Reshaping a minibinder against a Coriobacteriia protein

A glycine lies exposed on one helix of the target, leaving a gap where its neighbours carry side chains. The target is a putative nucleic acid-binding protein from Coriobacteriia, possibly a single domain of it, and the binder is a helical miniprotein of 81 residues.

Target sequence: MVVMDCSAVIEMCRNTQKGRALRQLLLEGEQVMAPDLLKIELRNVVWKYRRAGHLSEKEASLWIQTALGVVDSFVPSDVNIDEAYAEAVLREHPVYDMLYATLARRHACCLFTLDKRLVTVCQEMGVNCIEEVAL

Starting binder: MSEAELDLEFMKAFLKIIKLLNEYKEVNANMREAREVRFEFMDAMFEEVSKIKSVEDLENGIRELEKMIEEIEEAIREVRQ

Co-folded model of the target and the binder:
């Protein structure tokens, strides 16, 4: 099992060398989990790209559905939001990121992210990250 | 058919492909295969969307998506057998 954040899911959907390398990790049968916050973050990212003129409506719809399809299970924020808040205070890191990190810790699984600051914080928390360099 | 009606038909076909790919994932015990198929069709759909510049392209895109629907439906039937 692996937890993925929005950055990892988006990159995996790209038909690029990096995206295809990330897909290989999933082809080994790992279950993908994410906080339900991902549904909101994804739409916000796509909305920004569309507003900037980078995506058509069809492309935006395709990105949303492709990215959502990577995740096998979404976890309600209520499950770990208090733990995420406590970690955000302790480590002076955004609560949004801590939702992903504490979820991975609860399940003793890796966090898949392209955000280097989050990787650093996860190491402090004892959360293993899958790094883009290893792929 | 008007361009707006064709856009709606395209989106219906697209969403049906998503639904069928989700069904294929549910019925196929081979998770690796199910994920490979999903990425293959998603990449093919991205390619079809990138081609659309005219009403004729949109009509052609719909036909291509309908072919994908048939392919996924057949794959589902084969797994359920």
């Amino acid at each position: 099992m692996v937890v993925m954040d929005c950055s990892a899911v988006i990159e995996m959907c790209r038909n690029t060398q990096k995206g295809r390398a990330l897909r290989q990790l999933l082809l080994e049968g790992e279950q993908v989990m994410a906080p339900d916050l991902l549904k909101i973050e994804l739409r916000n990212v796509v909305w920004k790209y569309r507003r900037a003129g980078h995506l058509s409506e069809k492309e935006a719809s395709l990105w949303i559905q492709t990215a959502l399809g990577v995740v096998d299970s979404f976890v309600p924020s209520d499950v770990n939001i208090d733990e995420a808040y406590a970690e955000a205070v302790l480590r002076e890191h955004p609560v949004y990121d801590m939702l992903y990190a504490t979820l991975a810790r609860r399940h003793a699984c890796c966090l898949f992210t392209l955000d280097k600051r989050l990787v650093t914080v996860c190491q402090e928390m004892g959360v293993n990250c899958i790094e883009e360099v290893a792929l | 058919m008007s361009e707006a009606e064709l856009d709606l038909e395209f989106m219906k076909a697209f969403l049906k492909i998503i639904k069928l790919l989700n069904e294929y994932k549910e019925v196929n015990a081979n998770m690796r295969e199910a994920r490979e198929v999903r990425f293959e069709f998603m990449d093919a759909m991205f390619e079809e969307v990138s081609k659309i510049k005219s009403v004729e392209d949109l009509e052609n895109g719909i036909r291509e998506l309908e072919k994908m629907i048939e392919e996924i439906e057949e794959a589902i039937r084969e797994v359920r057998q």

All structures and binding outcomes here are computed, and none has been checked by experiment.

The binder's first two helices meet the target helix running from Lys58 past that glycine, Gly69. Its second helix also reaches target Met12, Arg23, Leu27 and the loop around Glu28. Each step is compared with the reference, the best design so far, which is initially the starting binder. Substitutions always refer to the binder.

The first step, p.Met42Val, leaves predicted binding unchanged. Methionine packs against target Thr66, and the shorter, branched valine does too, so a long side chain seems unnecessary here. The reference stays as it is.

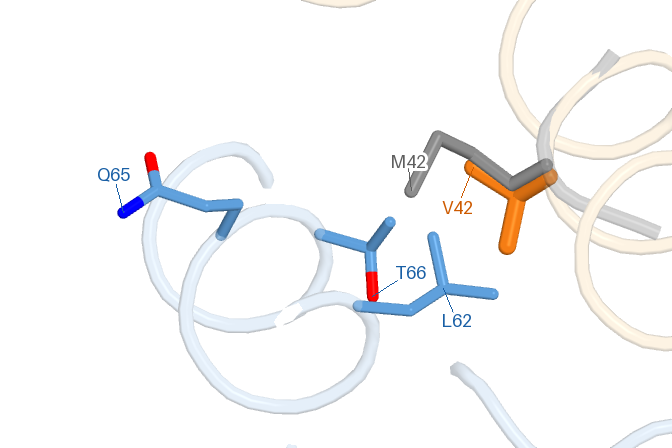
Binder p.Met42Val near target Leu62, Gln65 and Thr66, with the old side chain gray, the new one orange and target residues blue. Here and below, any dashes link polar atoms that lie close in one sampled model; the text counts only contacts that most of the models share.

With p.Val49Ile, predicted affinity stays about the same. Valine, on the second helix, touches target Lys58 and Glu59, whereas isoleucine touches Lys58 and Leu62. The extra carbon finds a hydrophobic partner without an evident gain, and valine is retained.

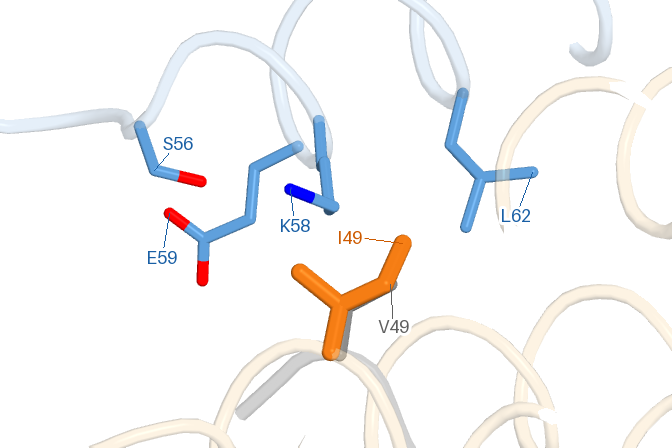
Binder p.Val49Ile beside target Lys58, Glu59 and Leu62.

The substitution p.Phe39Leu scores far below the reference. Phenylalanine packs against target Met12 and Arg23, and with leucine the complex can no longer be modelled confidently. Leucine is also hydrophobic, so the missing property may be the ring's size or flat face.

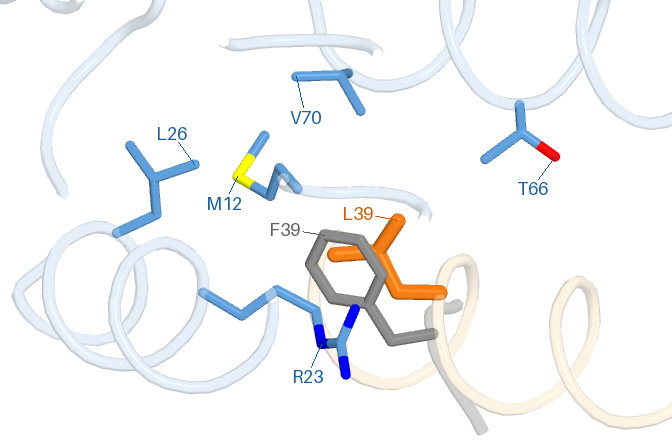
Binder p.Phe39Leu among target Met12, Arg23, Leu26, Thr66 and Val70.

Predicted binding is reduced by p.Phe14Gln + p.Arg32Ile. In the reference, Phe14 of the first helix covers target Ser61, Leu62 and Gln65, while Arg32 of the second engages Leu27 and Glu28. The variant has no reliable placement on the target, and this step cannot apportion the loss between the substitutions.

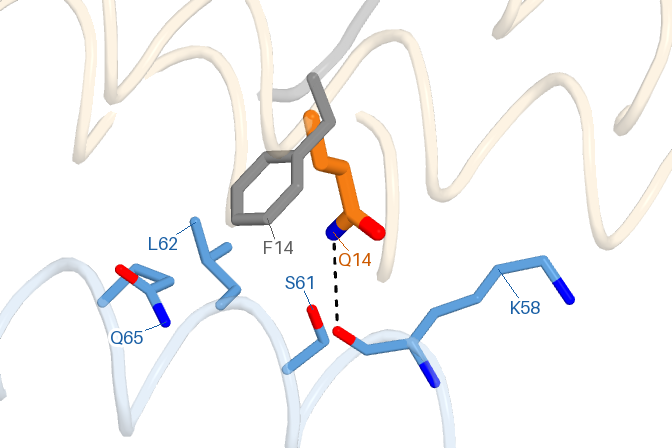
Binder p.Phe14Gln near target Ser61, Leu62 and Gln65.

For p.Phe39Glu, predicted affinity is lower. Glutamate could in principle pair with target Arg23, but no trustworthy binding arrangement emerges. Like leucine, it removes the ring from beside Met12, which supports the idea that this spot needs a broad aromatic surface.

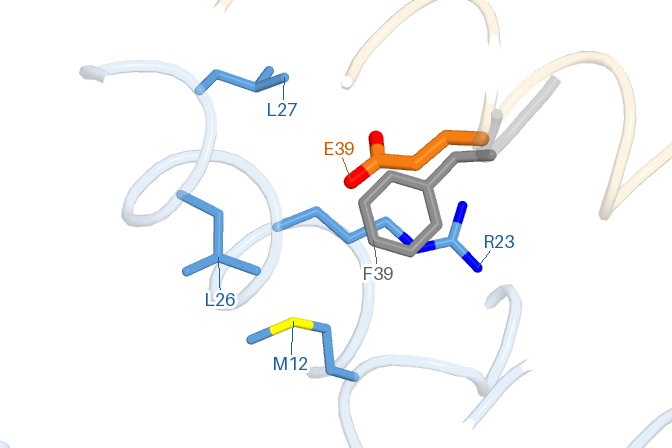
Binder p.Phe39Glu, laid onto the earlier design's pose, near target Met12, Arg23, Leu26 and Leu27.

On its own, p.Arg32Ile decreases predicted affinity. Arginine forms a salt bridge with target Glu28 and a hydrogen bond to the backbone of Leu27. Isoleucine rests against both residues and Gly29 but can make neither polar interaction, which probably explains the loss. The earlier double substitution therefore says little about Phe14.

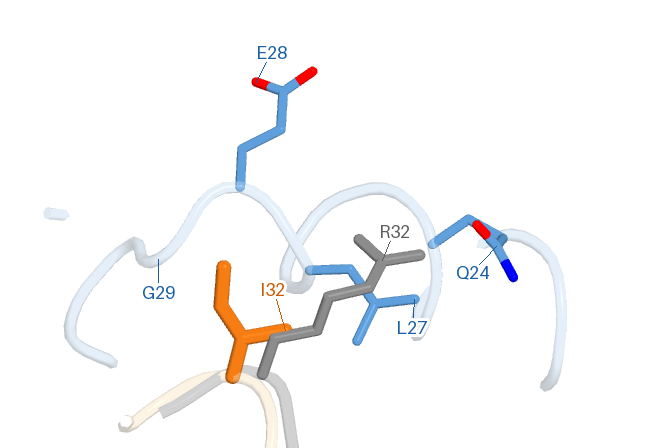
Binder p.Arg32Ile beside target Leu27, Glu28 and Gly29.

Reversing a charge with p.Glu36Arg makes no appreciable difference to predicted binding. Glutamate leans on target Leu27, which arginine only grazes, and elsewhere binder Val49 picks up target Leu62. Neither charge has a salt-bridge partner on the target, and the starting design remains the reference.

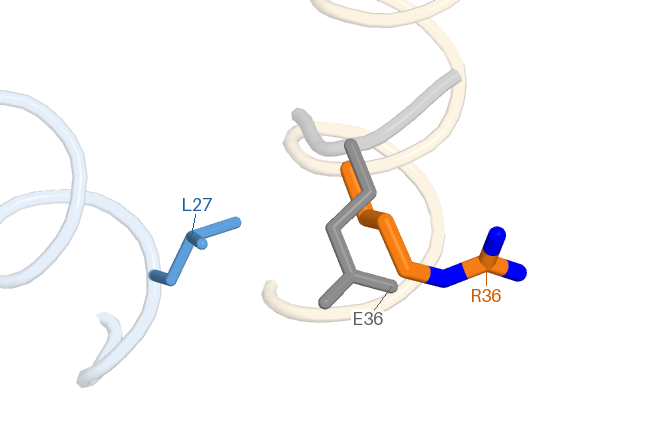
Binder p.Glu36Arg next to target Leu27.

Next comes p.Arg38Phe, and predicted binding is improved. Arginine packs on target Gly69 and donates a hydrogen bond to the backbone of Gln65. Phenylalanine gives up that bond and lies against Thr66 and Gly69. Glycine leaves the helix backbone accessible, and a flat ring plausibly covers it better than a flexible, charged chain. This variant becomes the reference.

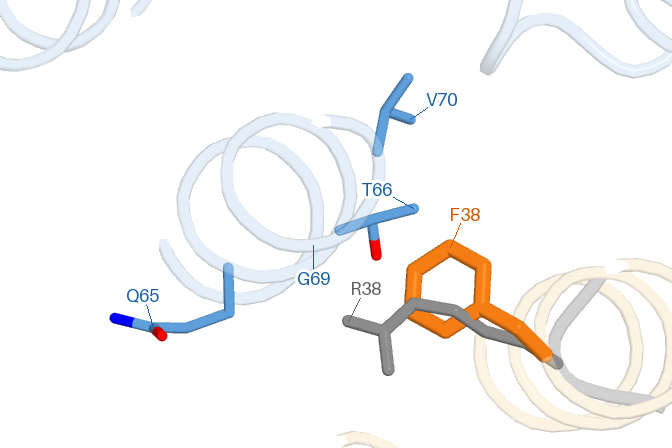
Binder p.Arg38Phe near target Gln65, Thr66, Gly69 and Val70.

Predicted affinity increases with p.Phe39Trp. In the current reference, phenylalanine touches target Met12, Arg23 and Val70. Tryptophan keeps these and extends to Cys13 and Thr66. The larger ring system seems to fill the space between target helices more completely, consistent with the losses seen for leucine and glutamate. Trp39 is carried forward.

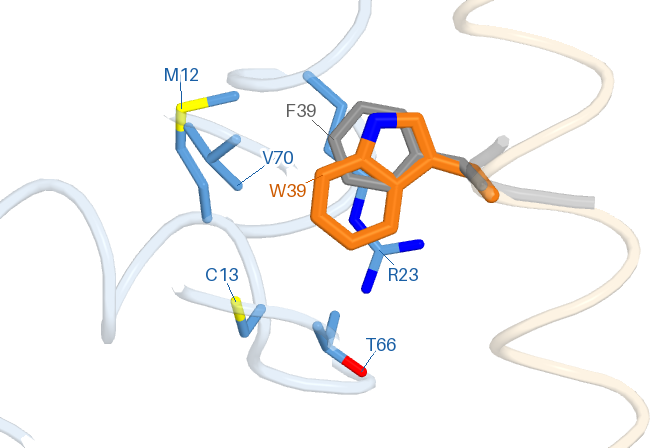
Binder p.Phe39Trp among target Met12, Cys13, Arg23, Thr66 and Val70.

The variant carrying p.Met31Pro scores below this reference. Methionine packs on target loop residues Gly29 and Gln31, while proline keeps no stable contact. Proline also lacks the backbone hydrogen used in helical bonding, so both lost packing and a disturbed second helix could contribute.

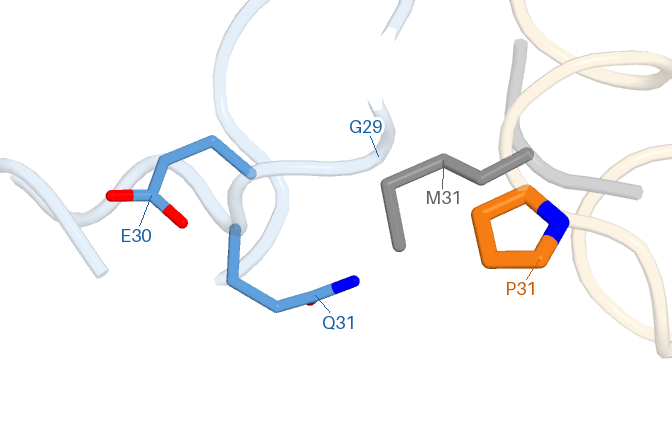
Binder p.Met31Pro facing target Gly29, Glu30 and Gln31.

After p.Phe46Gln, predicted binding is essentially unchanged. Phenylalanine reaches target Leu62, Trp63 and Thr66, but glutamine reaches only Leu62. Binder Trp39 also loses target Cys13, and Val49 loses Leu62. The contacts do not explain why this costs so little. The reference keeps Phe46.

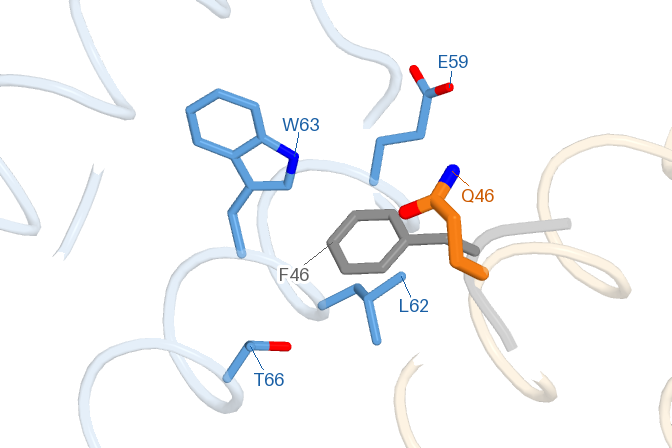
Binder p.Phe46Gln near target Leu62, Trp63 and Thr66.

The pair p.Ile18Phe + p.Met42Val gives higher predicted affinity. On the first helix, Ile18 touches only target Gln65, whereas Phe18 spreads across Leu62, Gln65 and Thr66. Val42 keeps methionine's contact with Thr66. Binder Leu15 gains Gln65, and Val49 loses Leu62. The wider ring is a plausible cause, since valine alone was neutral earlier, but Phe18 is never tested alone and the two may cooperate. Both enter the reference.

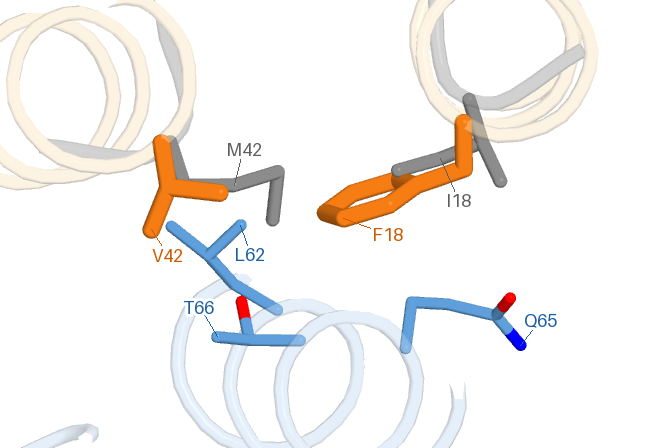
Binder p.Ile18Phe + p.Met42Val around target Leu62, Gln65 and Thr66.

Predicted binding is sharply reduced by p.Phe38Leu. The ring lies on target Thr66 and Gly69, while leucine scarcely reaches Gly69, and binder Arg35 loses its packing on target Leu27. Hydrophobicity alone seems insufficient, as a shorter, branched side chain covers this shallow surface poorly.

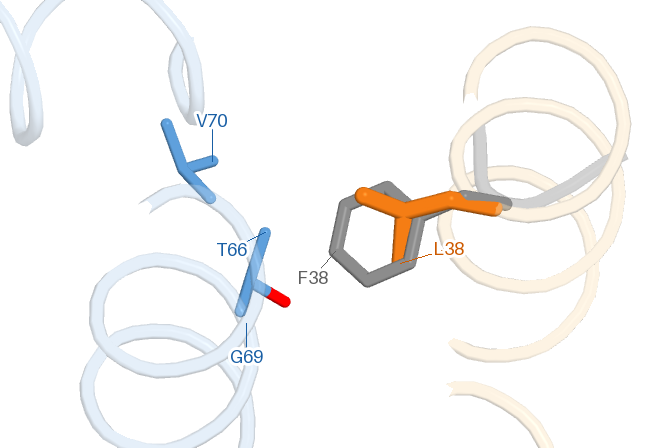
Binder p.Phe38Leu near target Thr66, Gly69 and Val70.

With p.Glu36Gln, the design scores level with the reference. Glutamine only brushes target Leu27, where glutamate packs. Negative, positive and neutral side chains have now performed alike, suggesting that position 36 contributes little. Glutamate stays.

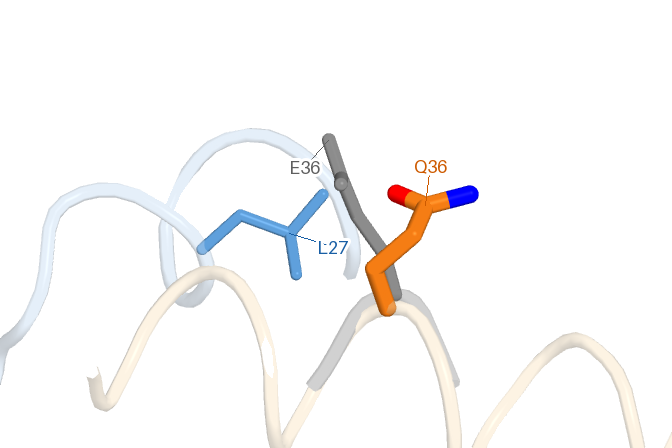
Binder p.Glu36Gln next to target Leu27.

Adding a hydroxyl through p.Phe46Tyr leaves predicted affinity about where it was. Phenylalanine now touches target Leu62 and Trp63, and tyrosine keeps only Leu62. As with glutamine, the contact with Trp63 appears dispensable. The substitution is not adopted.

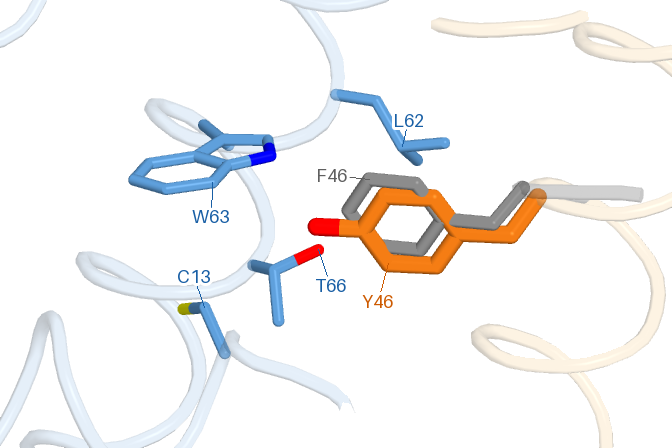
Binder p.Phe46Tyr near target Leu62, Trp63 and Thr66.

When p.Val49Ile is tried again, predicted affinity increases. As before, packing shifts from target Lys58 and Glu59 to Lys58 and Leu62. Reaching the leucine may be what helps, though the contacts do not show why it pays only now. A neutral substitution can be worth retesting once other positions have changed. Ile49 joins the reference.

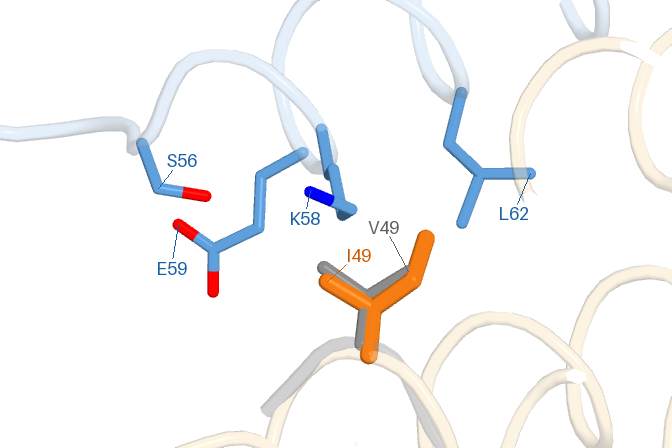
Binder p.Val49Ile beside target Lys58, Glu59 and Leu62.

Predicted affinity is lower with p.Phe38Tyr. Tyrosine preserves the packing on target Thr66 and Gly69 and adds a hydrogen bond to the backbone of Thr66. That bond may not repay the cost of taking the hydroxyl out of water, or may pull the ring from its best position. An added contact does not guarantee a gain.

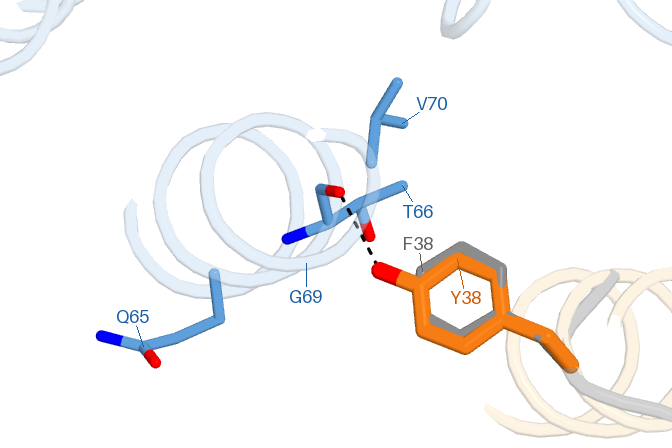
Binder p.Phe38Tyr near target Gln65, Thr66, Gly69 and Val70.

The substitution p.Lys25His reduces predicted binding. From the first helix, lysine forms a salt bridge with target Asp72 and a hydrogen bond to the backbone of Gly69. Histidine, shorter and mostly uncharged, hardly meets Asp72. Binder Met31 gains packing on target Gly29, but Arg35 loses its bond to that residue's backbone. Reach and positive charge probably both matter.

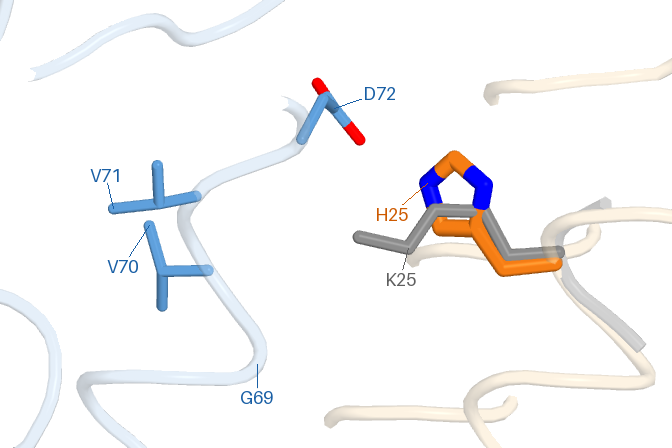
Binder p.Lys25His near target Gly69 and Asp72.

With p.Ile49Glu, predicted affinity decreases steeply. Isoleucine packs on target Lys58 and Leu62, and the glutamate variant yields no dependable model of the complex. Although Lys58 offers an opposite charge, a carboxylate beside Leu62 and Glu59 is probably a poor replacement for nonpolar packing.

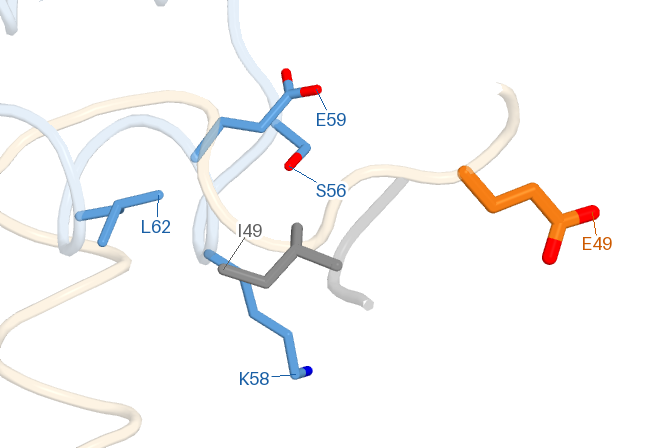
Binder p.Ile49Glu, laid onto the earlier design's pose, near target Lys58, Glu59 and Leu62.

The best design overall carries p.Ile18Phe + p.Arg38Phe + p.Phe39Trp + p.Met42Val + p.Val49Ile. Its predicted binding is greatly improved over the starting binder, and its interface is modelled with confidence.

Final binder: MSEAELDLEFMKAFLKIFKLLNEYKEVNANMREAREVFWEFVDAMFEEISKIKSVEDLENGIRELEKMIEEIEEAIREVRQ

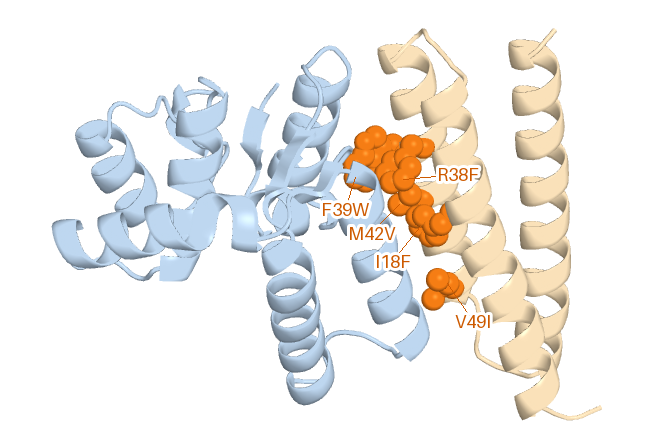
The whole final complex, with the target pale blue, the binder pale orange and side chains that differ from the start as orange spheres.

Against this target, the predictions favor an aromatic centre. Binder position 38 does best with phenylalanine over target Thr66 and Gly69, and position 39 with tryptophan among Met12, Arg23, Thr66 and Val70. Phe18, across target Leu62, Gln65 and Thr66, is favored together with Val42. Position 49 prefers a nonpolar side chain against Lys58 and Leu62, with isoleucine best in the later background.

Around this centre, the predictions favor long, positive side chains: binder Lys25 for target Asp72, and Arg32 for Glu28. Met31 is worth keeping against the target loop. Binder Asp7, Arg35 and Asp43 form modelled salt bridges with target Lys58, Asp72 and Arg23, respectively, but are untested, and Phe14 is never changed alone. Positions 36 and 46 tolerate the alternatives tried.

The predictions argue against leucine at either 38 or 39, tyrosine at 38, proline at 31, and giving up the positive charge at 25 or 32. They also disfavor glutamate at 39 or 49, even with a positive target residue close by.